# Designing a minibinder against the molybdopterin synthase sulfur carrier subunit

Our target was the molybdopterin synthase sulfur carrier subunit from Acidobacteriota.

Target sequence: MPASTAKENIEIDLLFFGATADISGVRRVKRRVSPEIKVSKMLEQVLGEYPKLSTLKLLVSLNREYSTGHEIIHDNDELAIFTAVSGG

Starting binder: MNFLKKLFSKENQKKMIKVAKKFFEKLDKKGEFDEKAFKEFMKELKKIIPELKELEDKIKKSVKKIFEDGEDPEDQALIIQVQIAYQAMEYFQ

The predicted pose of the binder on its target:
């Protein structure tokens, strides 16, 4: 029985597509992160891990919905990272 | 600014991704871009967010690039949904 697990790290899926997948070297990876982390803060951590992503204009979805960065990430959430499609 | 609220509505985003998935499934079956299918896609999107008529050309260019990238239709639908949100914020800010 869990005794005192409030504010434990959560686990999320990170997904990368197109040029972001080329830079990260993976399409999908699981990460343990602080509970109640904002999308914008998680993106900062991703950029720290994959610095070449900073050369791209990044767009982010949380659970398959466009994210402005202000949302709180919860356990088992899916965060997808894209680059803007140019020309458009 | 009301259309941006409609665009970011969880309900509307779910409707749009369903419409986009069906569209990319049609393109996948055909194996190439289909102008008729694209017009139907835009017709369905405009029922949800009429203001998207202003972005039709930009959406078309994005669809073509996303389709050419070869991801499966479900991922293509996610990608175009995020692109439309970005284009709308850029165009109407």

Every structure and binding effect here was predicted by computer rather than measured in a laboratory.

## Helix 5 and the helices around it

The first candidate combined binder mutations Q83→H and Y86→G. Q83 had touched target A84 and V85, hydrogen-bonding to the latter's backbone, while Y86 had rested on target K57, L59 and A84. The pair was predicted to bind worse. No reliable pose emerged, and either the lost glutamine or the flexible glycine could have been responsible.

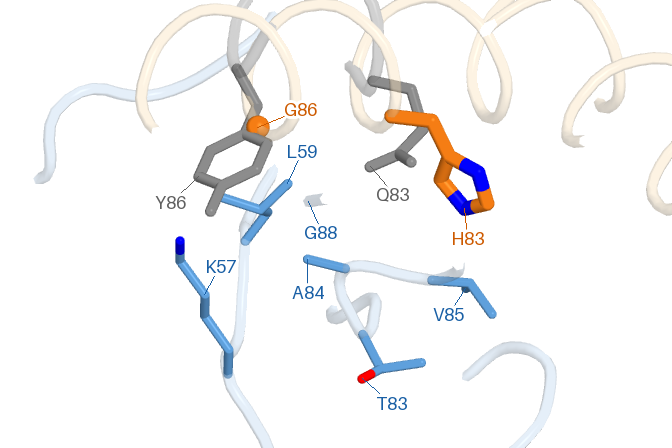
Q83→H and Y86→G near target K57, L59, A84 and V85, with old side chains gray, new ones orange and target residues blue. These views use one predicted model apiece and draw its polar contacts as dashes; the description keeps to bonds found in a majority of the models.

Next, E44→D shortened a helix 3 residue that had no lasting contact with the target. Predicted binding hardly moved, and the aspartate also stayed out of the interface.

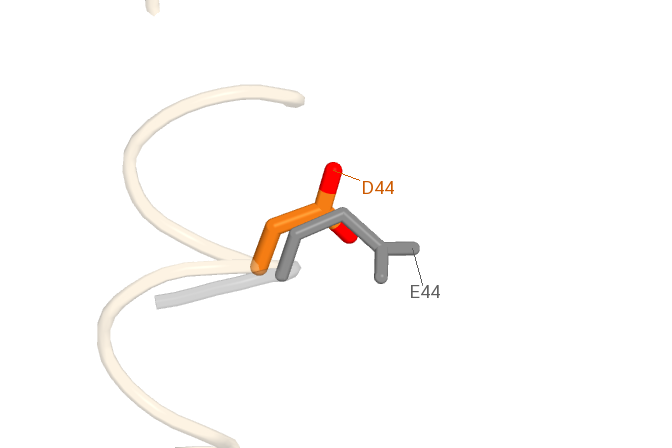
E44→D, with no target residue close enough to draw.

What about D75→N? This helix 5 aspartate had lain against target F17 and formed salt bridges with target R27 and R64. The mutation was computed to be highly unfavorable, and the binder could not be placed with confidence. Asparagine is similar in size but neutral, so the charge facing those arginines probably mattered.

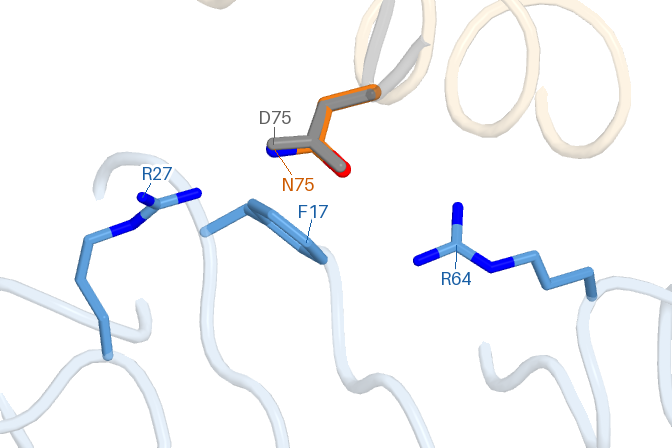
D75→N, laid onto the earlier design's pose, beside target F17, R27 and R64.

K61→L and Q83→I came together. K61, on helix 4, had no steady partner, whereas Q83 had bonded to the backbone of target V85. This candidate was predicted to bind worse and gave no dependable pose. Isoleucine's side chain cannot hydrogen-bond, a plausible cause, though its effect was not isolated.

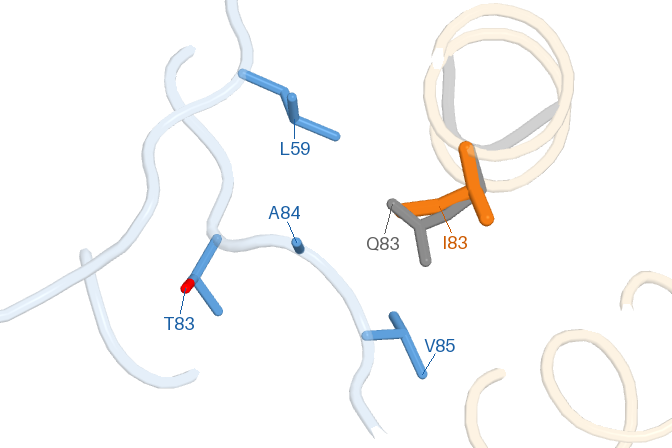
Q83→I, overlaid on the earlier design's pose, near target A84 and V85.

On helix 1, F8→E replaced a ring that had leaned on target Y66. The change was computed to be unfavorable. The pose was uncertain, but a charged carboxylate was presumably a poor substitute for ring-to-ring packing.

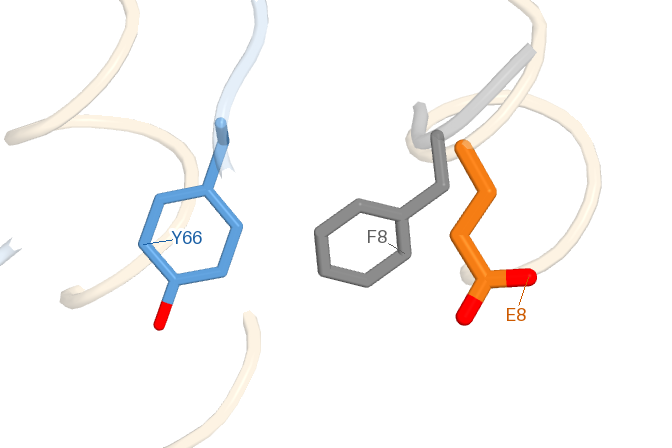
F8→E, superimposed on the earlier design's pose, beside target Y66.

K29→E reversed a charge on helix 2, at a position without a stable target contact. Computed binding was essentially unchanged, and the glutamate found no partner either. The starting binder remained the best design so far.

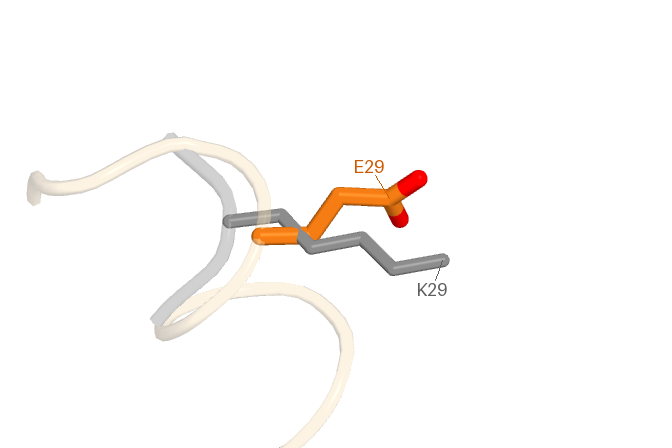
K29→E, with no target residue within drawing distance.

## The surface around target L59 and Y66

Back on helix 5, we come to A85→V with Y86→H. The alanine had touched target Y66, and the tyrosine target K57, L59 and A84. This candidate was predicted to bind far better and became the best design so far.

The binder's new valine stayed on target Y66, while H86 hydrogen-bonded to target K57 and lay against L59 and Y66. Binder E90 gained a salt bridge to target K57, and binder E74 replaced D75 in the bridge to target R64. Fuller packing by valine and a smaller, polar ring beside the lysine may have reseated the helix, but neither mutation was tested alone.

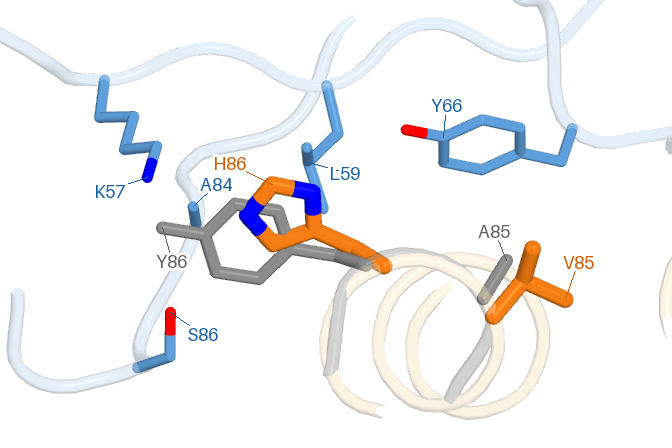
A85→V and Y86→H among target K57, L59 and Y66.

On that background, Q83→N and H86→V altered the residues hydrogen-bonded to the target's V85 backbone and K57, respectively. Together they were computed to be strongly unfavorable, with no trustworthy pose. Asparagine may have been too short, and valine offered no polar group.

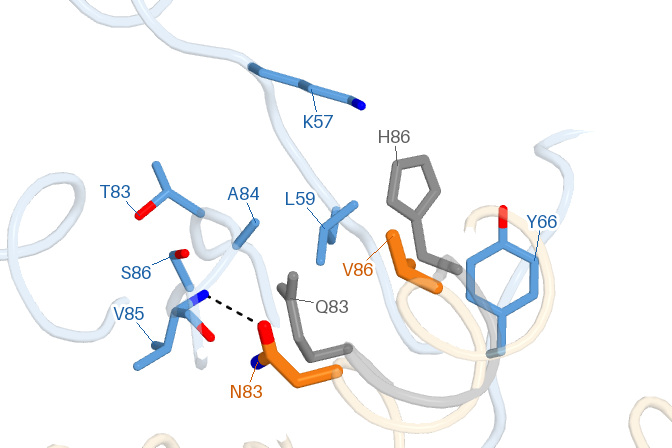
Q83→N and H86→V near target K57, L59, Y66 and V85.

Then Q83→R changed, by itself, the glutamine that touched and bonded to target V85. The result was predicted to bind much worse. Arginine hydrogen-bonded to target T83 instead, and binder K65 lost its contact with target V85. We can infer that a long, charged side chain fitted poorly here, even though it found a partner.

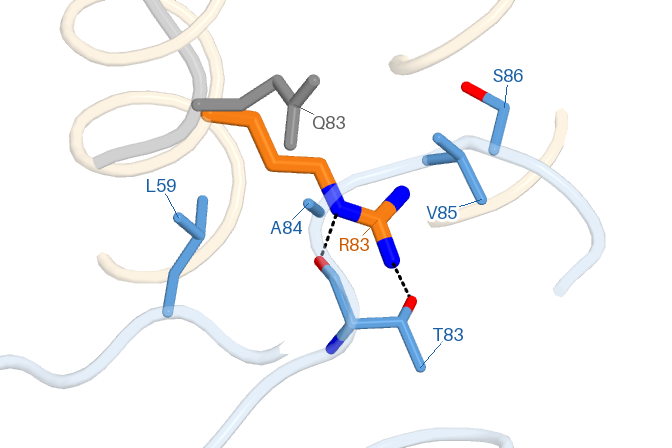
Q83→R beside target T83, A84 and V85.

## The region around target F82

L78→M changed a helix 5 leucine that had sat against target R64 and F82. It was computed to be favorable and was carried forward. Methionine kept those neighbors and also reached target F17, perhaps because its longer, unbranched chain followed the aromatic surface more easily. Binder D75 regained its salt bridge to target R64, binder E74 switched to a backbone hydrogen bond with that arginine, and binder S62 met target V85.

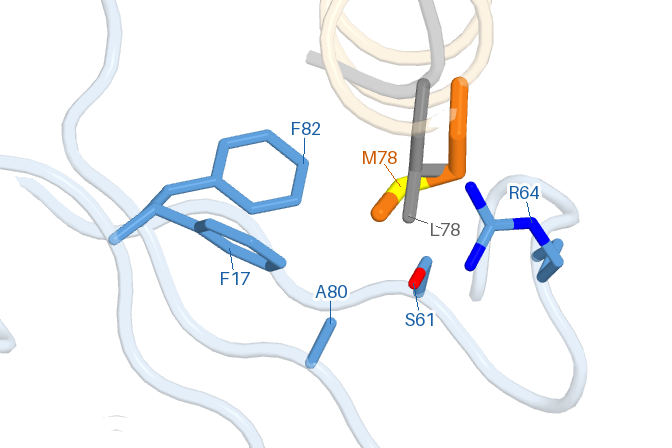
L78→M among target F17, R64 and F82.

The next candidate carried F8→Y, D75→S and V82→I. F8 had touched target Y66, D75 had engaged target F17 and R64, and V82 had nestled among target L59, Y66 and F82. It was predicted to bind far worse. Y8 kept its contact and I82 additionally reached target S61 and E65, but S75 made no salt bridge, and binder E74 lost its bond to target R64. The missing charge, echoing D75→N, or crowding by isoleucine might explain this.

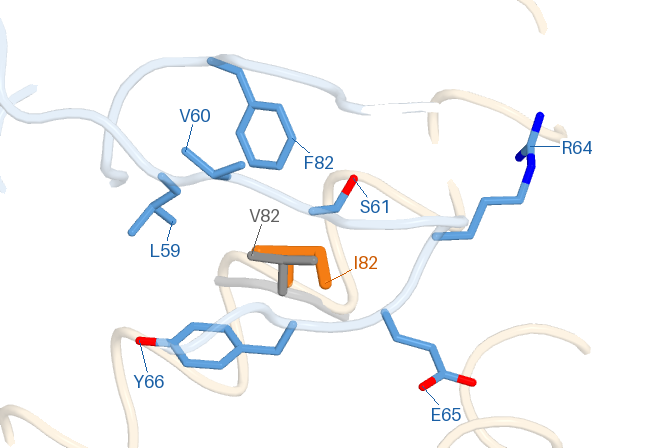
V82→I amid target L59, S61, E65, Y66 and F82.

K65→R and H86→R put arginines where the binder had touched target V85 and L59, respectively. The combination was computed to be unfavorable. Those contacts survived, but binder Q13 lost its hydrogen bond to the backbone of target Y66, so the longer side chains may have nudged the binder out of position.

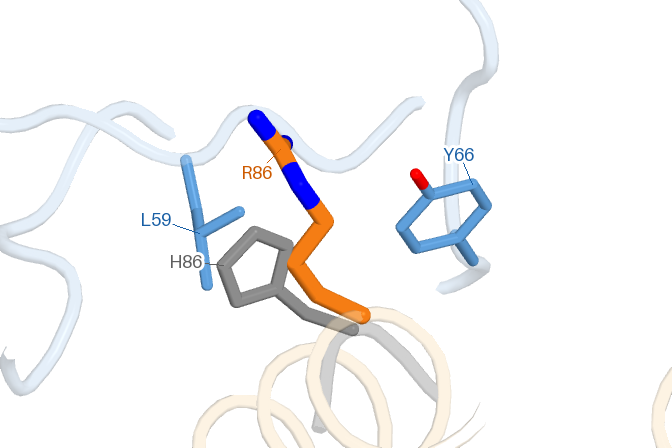
H86→R next to target L59 and Y66.

## The edges of the interface

K61→S shortened a lysine that only grazed target V85. Predicted binding stayed about level, and the mutation was not kept. Serine made no lasting contact, suggesting the lysine had contributed little.

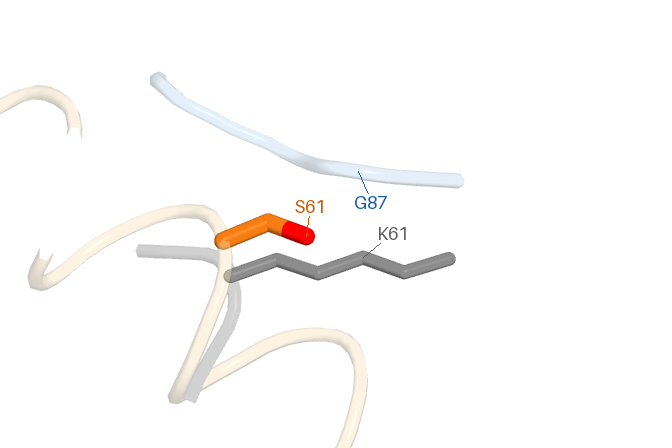
K61→S near target G87.

Now consider F8→H, I66→L and Q81→M. F8 had rested on target Y66 and I66 on target V85, while Q81 had just brushed target R64, E65 and Y66. This candidate was predicted to bind better, making it the best design so far.

H8 stayed against target Y66, M81 settled onto target E65, and L66 had no steady contact. Binder M78 left target F17, M89 loosened from target Y66, and Q83 lost its bond to the target's V85 backbone. The new methionine packing may have helped, but the mutations came together, and the contacts did not clearly explain the gain.

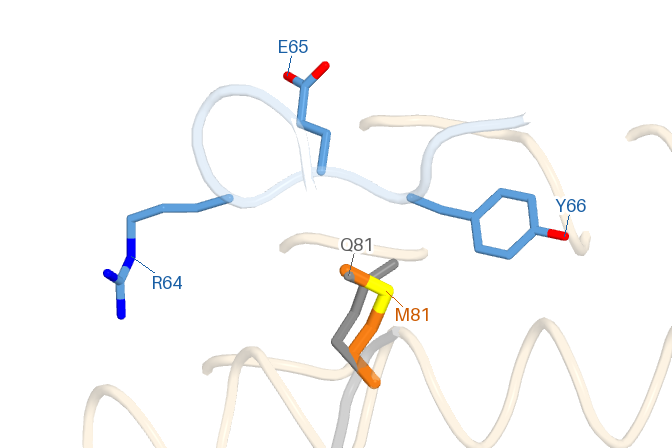
Q81→M alongside target R64, E65 and Y66.

Q87→L replaced a helix 5 glutamine with no regular target partner. It was computed to be roughly neutral and was left behind. Leucine merely skimmed target V85, probably burying little surface, while binder Q83 slipped off target L59.

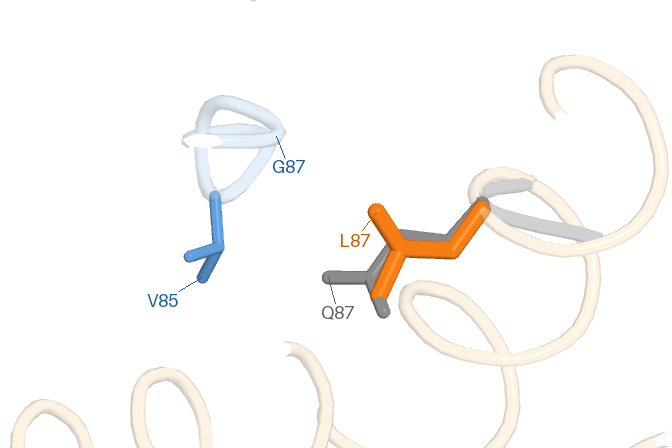
Q87→L near target V85 and G87.

On helix 4, K61→N came with S62→A. By then K61 had no stable contact, and S62 lightly touched target S86. The pair was predicted to bind about as well and was not adopted. N61 stayed free and A62 met target V85, a gain perhaps offset by binder Q83 leaving target L59.

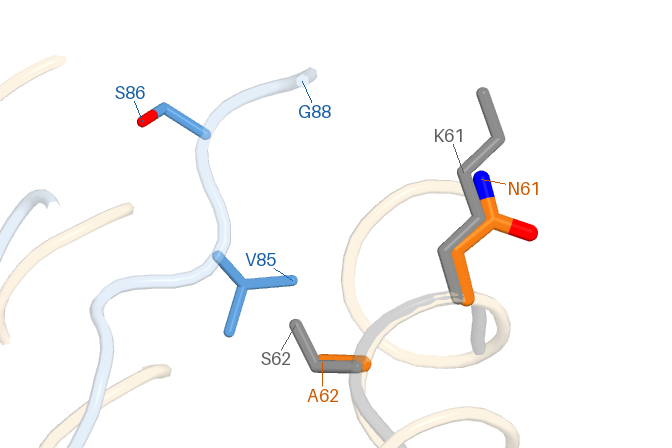
S62→A and K61→N near target V85, S86 and G88.

M89→K changed a residue in glancing contact with target Y66. Modelled binding was much the same, so methionine stayed. Lysine lay against that tyrosine and hydrogen-bonded to it, but such a bond may gain little where water competes.

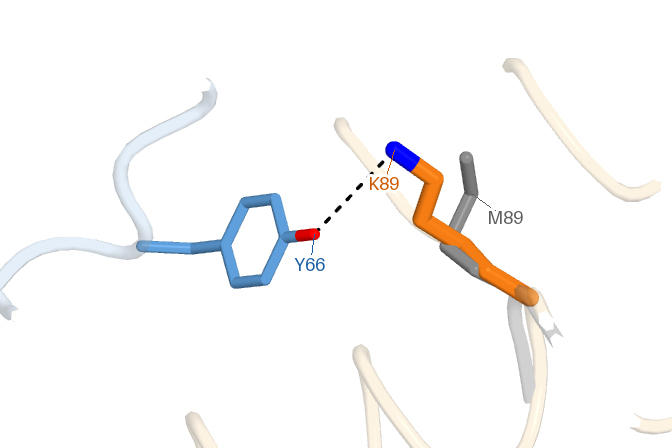
M89→K beside target Y66.

E90→N removed the binder charge that had paired with target K57. This was computed to make little difference, and glutamate was retained. Asparagine found no steady partner and binder Q83 lost touch with target L59, so the salt bridge was apparently dispensable.

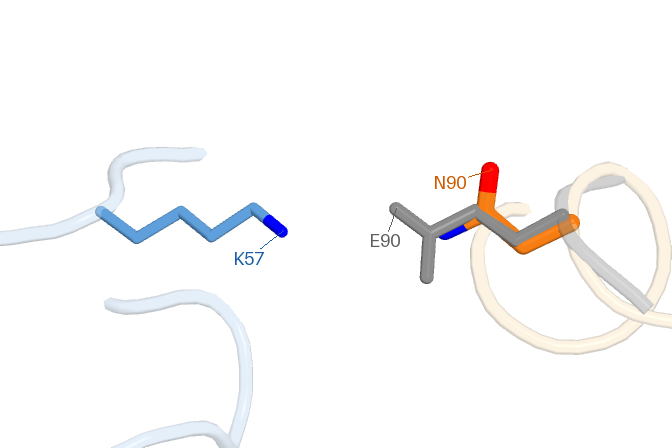
E90→N beside target K57.

## The interface as a whole

The best design overall carried F8→H, I66→L, L78→M, Q81→M, A85→V and Y86→H, and was predicted to bind far better than the starting binder.

Its sequence: MNFLKKLHSKENQKKMIKVAKKFFEKLDKKGEFDEKAFKEFMKELKKIIPELKELEDKIKKSVKKLFEDGEDPEDQAMIIMVQIVHQAMEYFQ

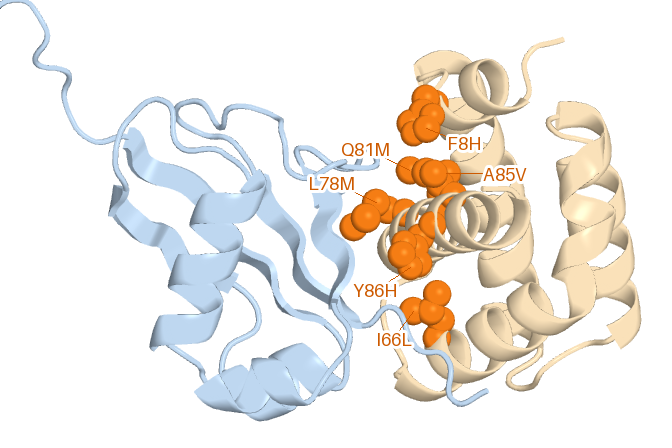
The final complex, with the target pale blue, the binder pale orange and side chains that differ from the start as orange spheres.

So what did this target want? The predictions favored a hydrophobic face on binder helix 5, with M78, I79 and V82 covering the target patch of F17, L59, Y66 and F82. They favored valine at binder position 85 together with histidine at 86, and methionine at 81 alongside its companion mutations. A ring at binder position 8 appeared to suit target Y66.

Among polar binder residues, the predictions favored a negative charge at 75, near target R64, and glutamine at 83, which ended up bonded to the backbone of target T83. Every candidate that replaced either was predicted to bind worse. Binder K10, Q13 and E71 also made polar contacts but, like I79, were never varied.

The changes tried at binder positions 29, 44, 87, 89 and 90 mattered little. The predictions argued against neutralizing 75, or placing glutamate at 8 or arginine at 83. Less directly, since these came only in combinations, they argued against isoleucine at 82 and glycine, valine or arginine at 86.